# Mutations in a minibinder against Polycomb protein SCMH1

The binder covers a patch of short strands and surrounding loops on Polycomb protein SCMH1 from the carp Cyprinus carpio. The strands present arginines beside aromatic and leucine side chains, while the loops add a stretch of threonines and prolines and several charged residues.

Target sequence: TLSQIPQQGHLHWEKYLKETGAVAAPPHCFRQSTTPPVNEFKAGMKLEAQDPRNTTSTCIATVVGLTGSRLRLRLDGSDNKNDFWRLVDSSEIQPIGNCEKNGGMLQPPLGEKYNKLFPQL

Starting binder, 85 residues: SIKSLLEYILSELEKAKTKEEKIKTAIALLNELEKRVEKEGLEKTPFGPYYNELMDMKEELIERPELVNPNEIIQQIKWAIAFLN

Predicted complex (target, then binder):
């Protein structure tokens, strides 16, 4: 039978671990990052990004700047007036081919210059 | 402490229910962070790069809020808190 877990007090972990014959999971086993990820992107690389002005659309994007763990992104077909920043681990960016793999279709960026047709790449 | 202020900001941002509320809350509380850091001169310490990034994100929110994902500010605050541990 397990001993009762303490209800009040500060830290009782050493006692609890000894009583249960257990070890704490060491920090290196956890996937949560306590430090910013290393930025391995380079200017000019292509990726897929959610359009921040039309969040149901996934567009082709180019890395146009880097600062720390953030990317400056330009949607292909857009000018620089709507560049945006994303963390390198953002769920709103994906490798090329991800959209097709998941059954989706890449879209042109939001703007009146785009027609119904996907722009020539 | 600066860590306690960051923990408060994180808590308030996680409570916000809409993007608009997160944006409004982030700008207001990052302004408070700015006042505290300037008063204590912390921008020239190893905390400075974390502070500078948060201030850049604040300015991005002010200028073009539709381009910013406010959950990324939450992540940046988490990294700053972890640095201060």
């Amino acid at each position: 039978t397990l001993s009762q877990i303490p209800q009040q007090g500060h830290l009782h972990w050493e006692k609890y671990l000894k009583e249960t014959g257990a070890v704490a999971a060491p920090p290196h086993c956890f996937r949560q990052s306590t430090t910013p990820p290393v930025n391995e992107f380079k200017a000019g690389m292509k990726l897929e990004a959610q359009d921040p002005r039309n969040t149901t659309s996934t567009c082709i994007a180019t890395v146009v700047g880097l600062t720390g763990s953030r990317l400056r992104l330009r949607l292909d077909g857009s000018d620089n007036k709507n560049d945006f920043w994303r963390l390198v681990d953002s769920s709103e960016i994906q490798p090329i081919g991800n959209c097709e793999k998941n059954g989706g279709m890449l879209q042109p960026p939001l703007g009146e210059k785009y027609n119904k047709l996907f722009p020539q790449l | 402490s600066i860590k306690s202020l960051l923990e408060y900001i994180l808590s308030e941002l996680e409570k916000a229910k809409t993007k608009e509320e997160k944006i409004k809350t982030a700008i207001a509380l990052l302004n408070e962070l700015e006042k505290r850091v300037e008063k204590e001169g912390l921008e020239k310490t190893p905390f400075g790069p974390y502070y500078n990034e948060l201030m850049d994100m604040k300015e991005e929110l002010i200028e073009r809020p539709e381009l910013v994902n406010p959950n990324e500010i939450i992540q940046q605050i988490k990294w700053a808190i972890a640095f201060l541990n």

At the start, binder helix 3 lies against target Arg70 and Trp85, and the following loop reaches target Pro52, Arg53 and Asn82. Helix 4 runs past target Arg86 and Leu87 to the stretch from Thr34 to Pro37. Each mutant is made from the running best and compared with it. All structures and outcomes here come from computation, not from experiment.

## Mutant 1: E60V

Relative to the running best, E60V is predicted to strongly disfavor complex formation. Binder Glu60, in helix 3, forms a salt bridge with target Arg70 and rests against target Trp85. Valine is shorter and uncharged, so it probably gives up an important anchor, although the mutant has no reliable placement in which to check this. The starting design stays.

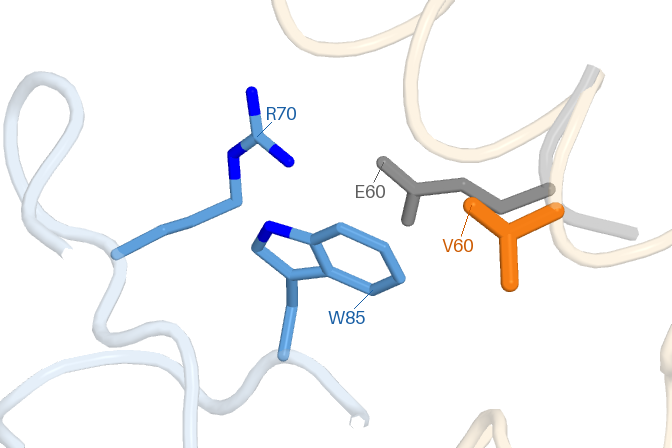
E60V beside target Arg70 and Trp85, with the old side chain in gray, the new one in orange and target residues in blue. The close-ups each come from a single predicted structure, whose polar contacts are dashed; the text counts only contacts that most of the models share.

## Mutant 2: D56E and E66Q

The D56E and E66Q form is computed to perform far worse than the running best. Binder Asp56, in helix 3, only grazes target Arg70, and binder Glu66, in the loop, only grazes target Pro52 and Arg53. The mutant cannot be placed with confidence, and such light contacts do not explain so large a loss. Neither mutation is kept.

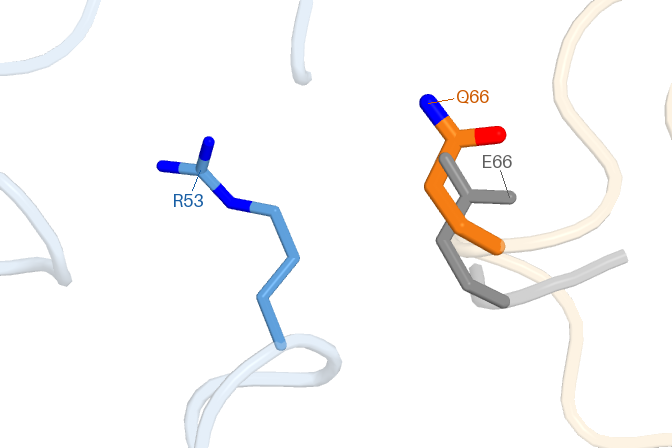
E66Q next to target Arg53.

## Mutant 3: E72D and W79Y

Should E72D and W79Y be made, recognition of the target is expected to improve. Both lie in helix 4. Binder Asp72 keeps the hydrogen bond to the backbone of target Leu87, though here it lacks the glutamate's contacts with target Arg86 and Ser90. Binder Tyr79 covers target Ser33 to Pro36, leaves the Pro37 and Leu87 that tryptophan reached, and adds a hydrogen bond to target Asp89.

A ring tipped with a hydroxyl plausibly suits a loop bordered by an acid, but the two effects are not separated. Both mutations enter the running best.

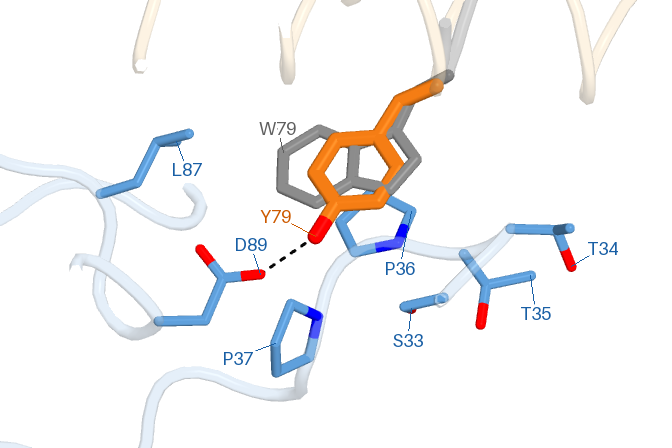
W79Y among target Ser33 to Pro37, Leu87 and Asp89.

## Mutant 4: E53D and A82L

Together, E53D and A82L are predicted to be about binding-neutral. In helix 3, the shorter Asp53 still touches target Arg70 but loses the salt bridge. In helix 4, Leu82 meets target Thr34 as alanine does, while binder Tyr79 slips off target Thr35. The salt bridge may be dispensable, unless the leucine offsets its loss. The running best is unchanged.

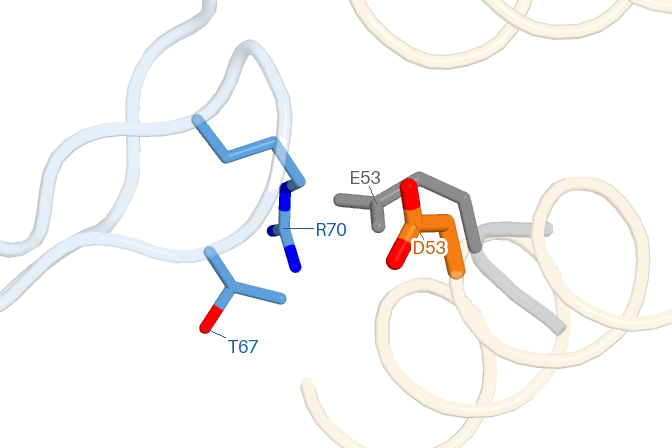
E53D near target Thr67 and Arg70.

## Mutant 5: R64K and L67Y

With R64K and L67Y, the modelled association deteriorates sharply. In the binder loop, Arg64 hydrogen-bonds to target Asn82 and the backbone of target Lys81. Binder Leu67 nestles among target Pro52, Arg53 and Asn82, and its backbone bonds to target Arg86. Lysine lacks arginine's branched donor group and tyrosine adds bulk, but no dependable complex emerges to show which matters. The pair is dropped.

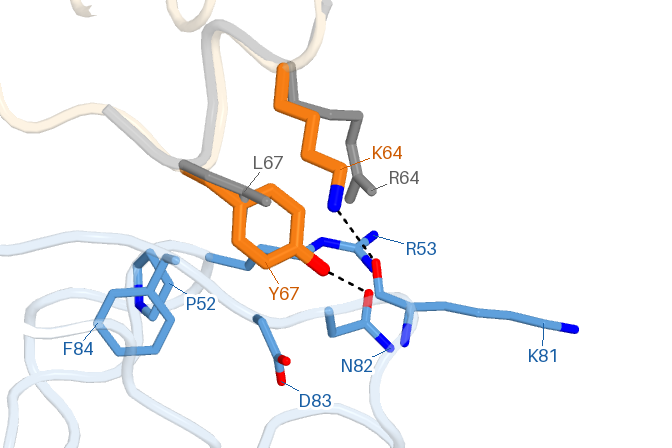
R64K and L67Y with target Pro52, Arg53 and Lys81 to Phe84.

## Mutant 6: L67Y

The predicted effect of L67Y alone is greatly reduced target engagement. Again the binder finds no reliable position, suggesting that the site by target Pro52, Arg53 and Asn82 suits a compact leucine better than a ring. This mutation is enough to produce a loss like the previous one, which leaves the effect of R64K unknown. Binder Leu67 stays.

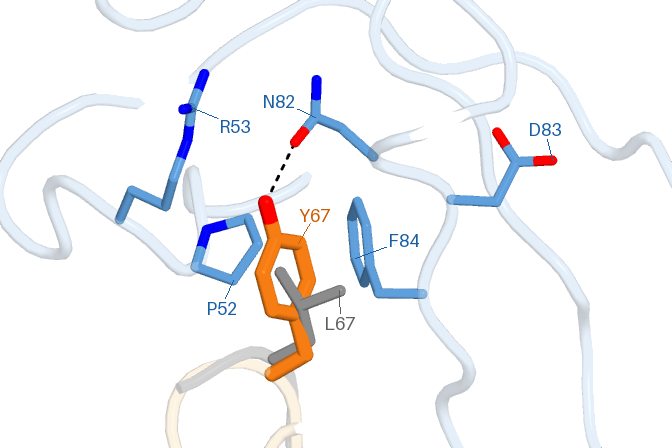
L67Y facing target Pro52, Arg53 and Asn82 to Phe84.

## Mutant 7: Y79R and A82R

Relative to the running best, Y79R and A82R are predicted to disfavor complex formation. Binder Arg79 forms a salt bridge with target Asp89 and touches target Pro37, but abandons the tyrosine's coverage of target Ser33 to Pro36. Binder Arg82 keeps contact with target Thr34 and bonds to the backbone of target Ser33. The new polar links apparently do not repay the lost ring, though either mutation could contribute. Neither is kept.

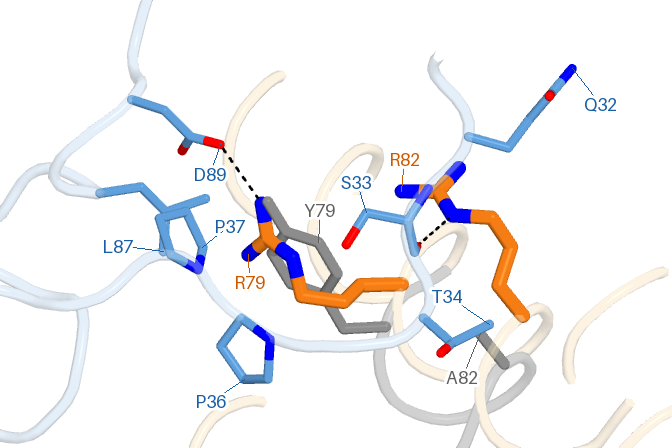
Y79R and A82R with target Gln32 to Thr34, Pro36, Pro37, Leu87 and Asp89.

## Mutant 8: E53R and V68I

The E53R and V68I form performs far worse than the running best in the prediction. Binder Glu53 pairs with target Arg70, so an arginine there would put like charges together. Binder Val68, in the loop, only brushes target Arg86. Repulsion is a reasonable guess, but the mutations are not separated and the mutant's placement is uncertain. Both are discarded.

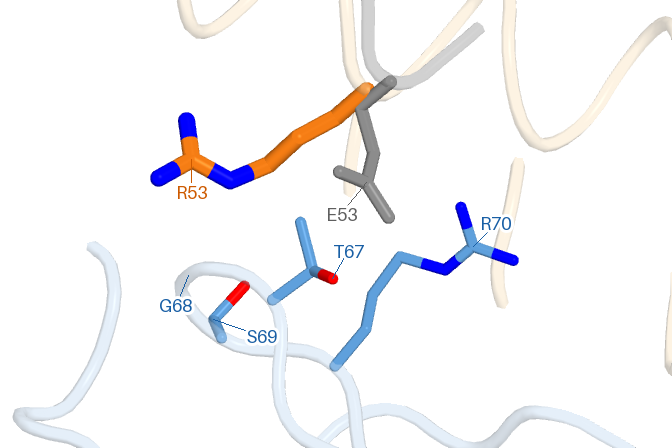
E53R beside target Thr67 to Arg70.

## Mutant 9: M57E and Y79M

Should M57E and Y79M be made, predicted recognition deteriorates severely. Binder Met57, in helix 3, lays a nonpolar chain against target Arg70, and glutamate may be a poor substitute despite its complementary charge. Methionine at binder position 79 has neither a ring to cover the target loop nor a hydroxyl for target Asp89. No trustworthy complex is available to test either idea, and the running best stands.

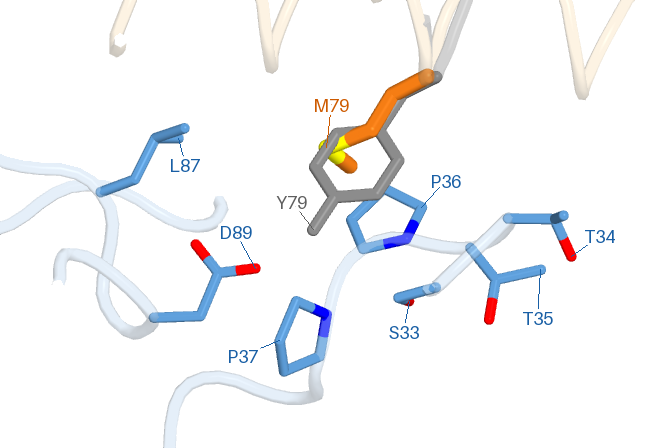
Y79M, overlaid on the earlier design's pose, with target Ser33 to Pro37, Leu87 and Asp89.

## Mutant 10: E60T and E66W

E60T with E66W is a large predicted loss for binding. Threonine cannot reproduce the salt bridge from binder Glu60 to target Arg70, and tryptophan puts a bulky ring in the binder loop near target Arg53. The mutant settles into no clear arrangement. The result echoes E60V, although E66W may share the responsibility, and neither mutation is retained.

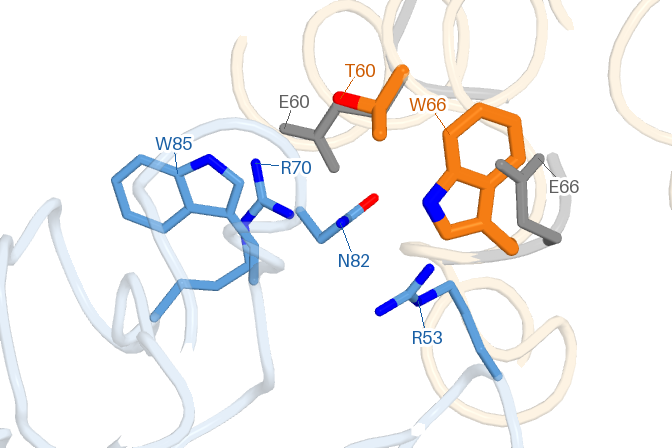
E60T and E66W, overlaid on the earlier design's pose, with target Arg53, Arg70, Asn82 and Trp85.

## Mutant 11: N69S

With N69S, the modelled association improves. Serine at this loop position keeps the asparagine's hydrogen bond to target Glu92 and its contact with target Arg86. Elsewhere, binder Asn71 gains a hydrogen bond to target Glu92, binder Asp72 meets target Arg86, and binder Met57 reaches target Leu87, while binder Ala82 leaves target Thr34. The smaller side chain may let its neighbors settle closer to the target. N69S is carried forward.

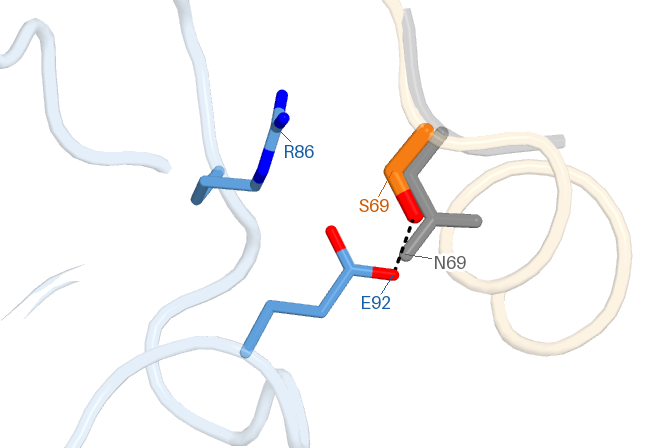
N69S with target Arg86 and Glu92.

## Mutant 12: Y50V and D72E

The computed effect of Y50V and D72E is much weaker target engagement. In helix 3, Tyr50 leans on target Pro36, whereas valine makes no lasting contact. Binder Glu72 retains the aspartate's contacts with target Arg86, Leu87 and Ser90. Binder Glu53 and Met57 both come away from target Arg70, and binder Tyr79 gains target Leu87. Helix 3 seems to shift, through either the missing ring or the longer acid. The pair is not adopted.

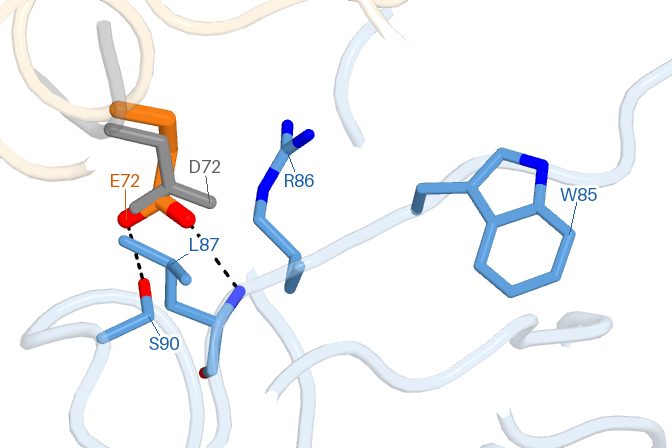
D72E against target Trp85, Arg86, Leu87 and Ser90.

## Mutant 13: L67Y

Relative to the running best, which now carries N69S, L67Y is again predicted to strongly disfavor complex formation. This time there is a complex to inspect. Tyrosine keeps the leucine's contacts, reaches target Phe84 and hydrogen-bonds to target Asn82. Binder Arg64 switches from target Asn82 to the backbone of target Asp83, and binder Asp72 loses target Arg86. The ring may gain its contacts at its neighbors' expense, though this hardly accounts for the size of the loss. Leucine stays.

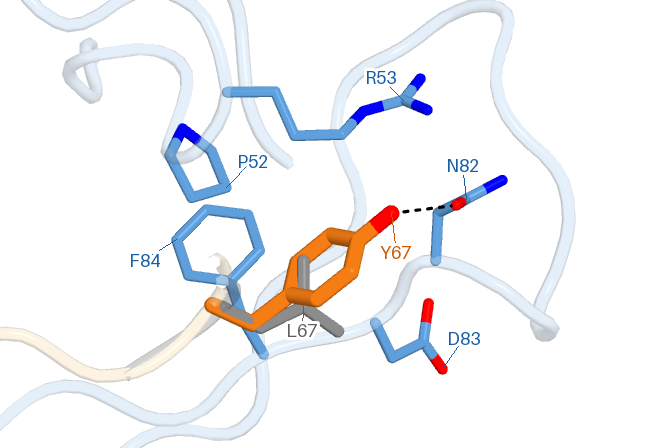
L67Y among target Pro52, Arg53, Asn82, Asp83 and Phe84.

## Mutant 14: E53P and I77T

The E53P and I77T form is predicted to perform better than the running best. Binder Pro53 gives up the salt bridge and only skims target Arg70, while position 77 in helix 4 has no persistent target contact before or after. Binder Ala82 regains target Thr34, and binder Asp72 loses its hydrogen bond to target Ser90. These contacts do not explain the gain, which might reflect a small adjustment of the helices. Both mutations are carried forward.

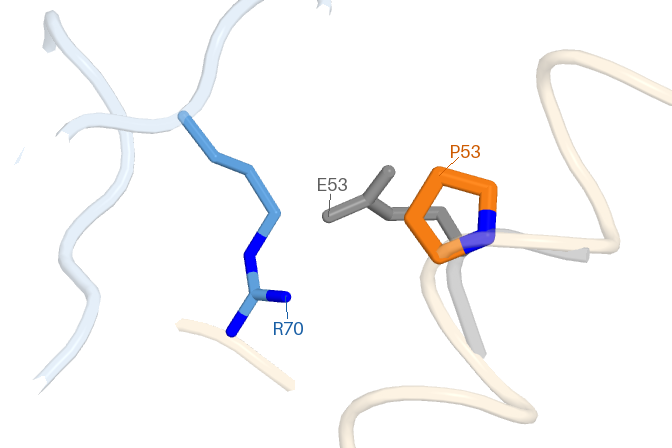
E53P beside target Arg70.

## Mutant 15: Y79L

Should Y79L be made, recognition is expected to deteriorate greatly. Leucine still covers target Thr35 and Pro36 and adds target Thr34, but it cannot hydrogen-bond to target Asp89. Because this mutation stands alone, it suggests that nonpolar contact is not enough here, and that tyrosine's hydroxyl, its flat ring or both matter. Binder Tyr79 remains.

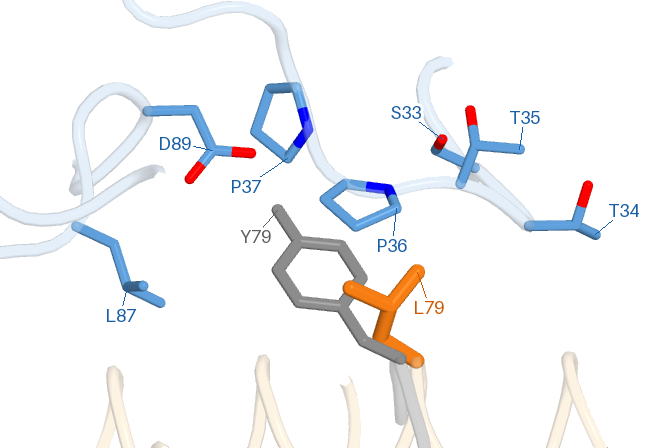
Y79L with target Ser33 to Pro37, Leu87 and Asp89.

## Mutant 16: D72T

D72T is a large computed loss for binding. Threonine still touches target Leu87 but loses the hydrogen bond to its backbone and the contact with target Arg86. In helix 3, Met57 also parts from target Leu87, and Glu60 from target Trp85. A carboxylate at binder position 72 probably helps hold the binder in register along this strand. The aspartate is retained.

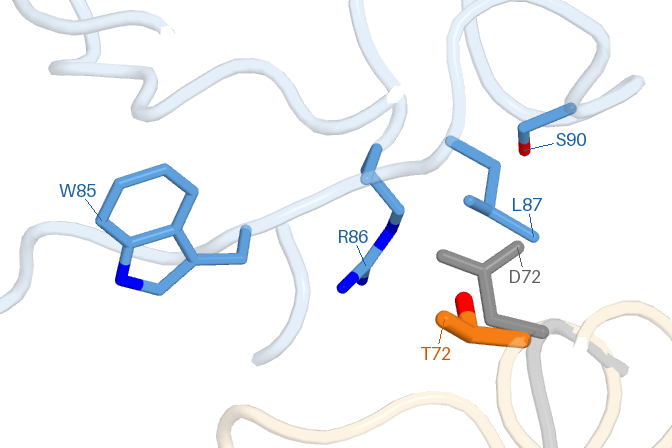
D72T next to target Trp85, Arg86, Leu87 and Ser90.

## Mutant 17: E60Q and V68E

With E60Q and V68E, the predicted association deteriorates steeply. Glutamine is about the size of glutamate, yet binder Gln60 holds neither target Arg70 nor Trp85. Binder Glu68 makes only glancing contact with target Arg70, Trp85 and Arg86. Taken with the valine and threonine mutants, this points to a need for charge at binder position 60, although V68E may add its own cost. Neither mutation is kept.

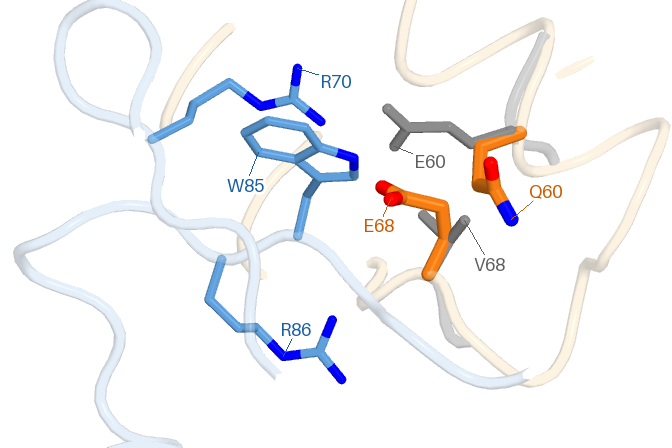
E60Q and V68E near target Arg70, Trp85 and Arg86.

## Mutant 18: E66N and L67F

The modelled effect of E66N and L67F is a large drop in target engagement. Binder Glu66 rests against target Arg53 in the running best, whereas asparagine only brushes that area. Binder Phe67 leaves the leucine's site for target Asp83, and its backbone bonds to the backbone of target Trp85 instead of to Arg86. Binder Arg64 also loses its hydrogen bond to target Asn82. As with tyrosine, a ring seems to disturb the loop, though E66N may contribute. The running best is unchanged.

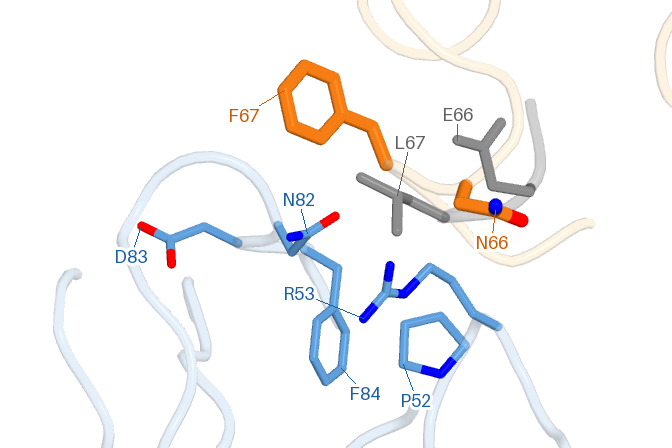
L67F and E66N with target Pro52, Arg53 and Asn82 to Phe84.

## The resulting design

The overall best is mutant 14, which carries E53P, N69S, E72D, I77T and W79Y. It is predicted to bind far better than the starting design, and its interface is modelled with confidence.

Final sequence: SIKSLLEYILSELEKAKTKEEKIKTAIALLNELEKRVEKEGLEKTPFGPYYNPLMDMKEELIERPELVSPNDIIQQTKYAIAFLN

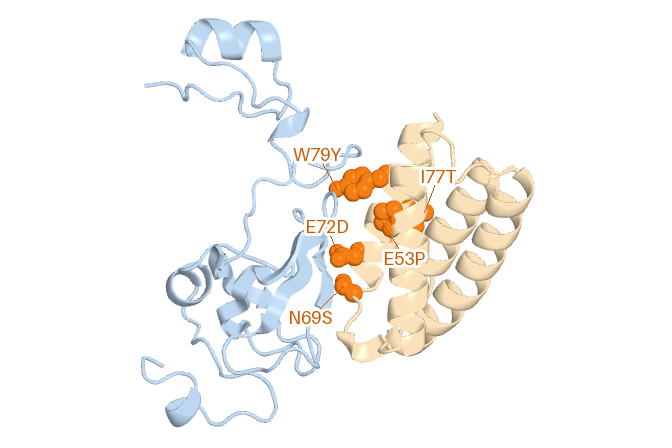
The whole final complex, with the target in pale blue, the binder in pale orange and the side chains that differ from the start as orange spheres.

## What the target wants from a binder

Along the target's strands, the predictions favor acids at binder positions 60 and 72: a glutamate that pairs with target Arg70 beside Trp85, and an aspartate that bonds to the backbone of target Leu87. Binder Met57 and Gln75 add contact with target Leu87, and binder Tyr50 with target Pro36, though none of these is tested alone. The salt bridge from binder position 53 appears dispensable.

At the target's loops, the predictions favor a leucine at binder position 67, with binder Arg64 bonding to target Lys81 and Asn82. They also favor a small, polar serine at position 69 facing target Glu92, and a tyrosine at position 79 that covers target Thr35 and Pro36 while reaching Asp89.

They argue against neutral residues at binder positions 60 and 72, aromatic rings at 67 and non-aromatic residues at 79. On the weaker evidence of paired mutations, they also disfavor a positive charge at 53, an acid at 57 and a small side chain at 50.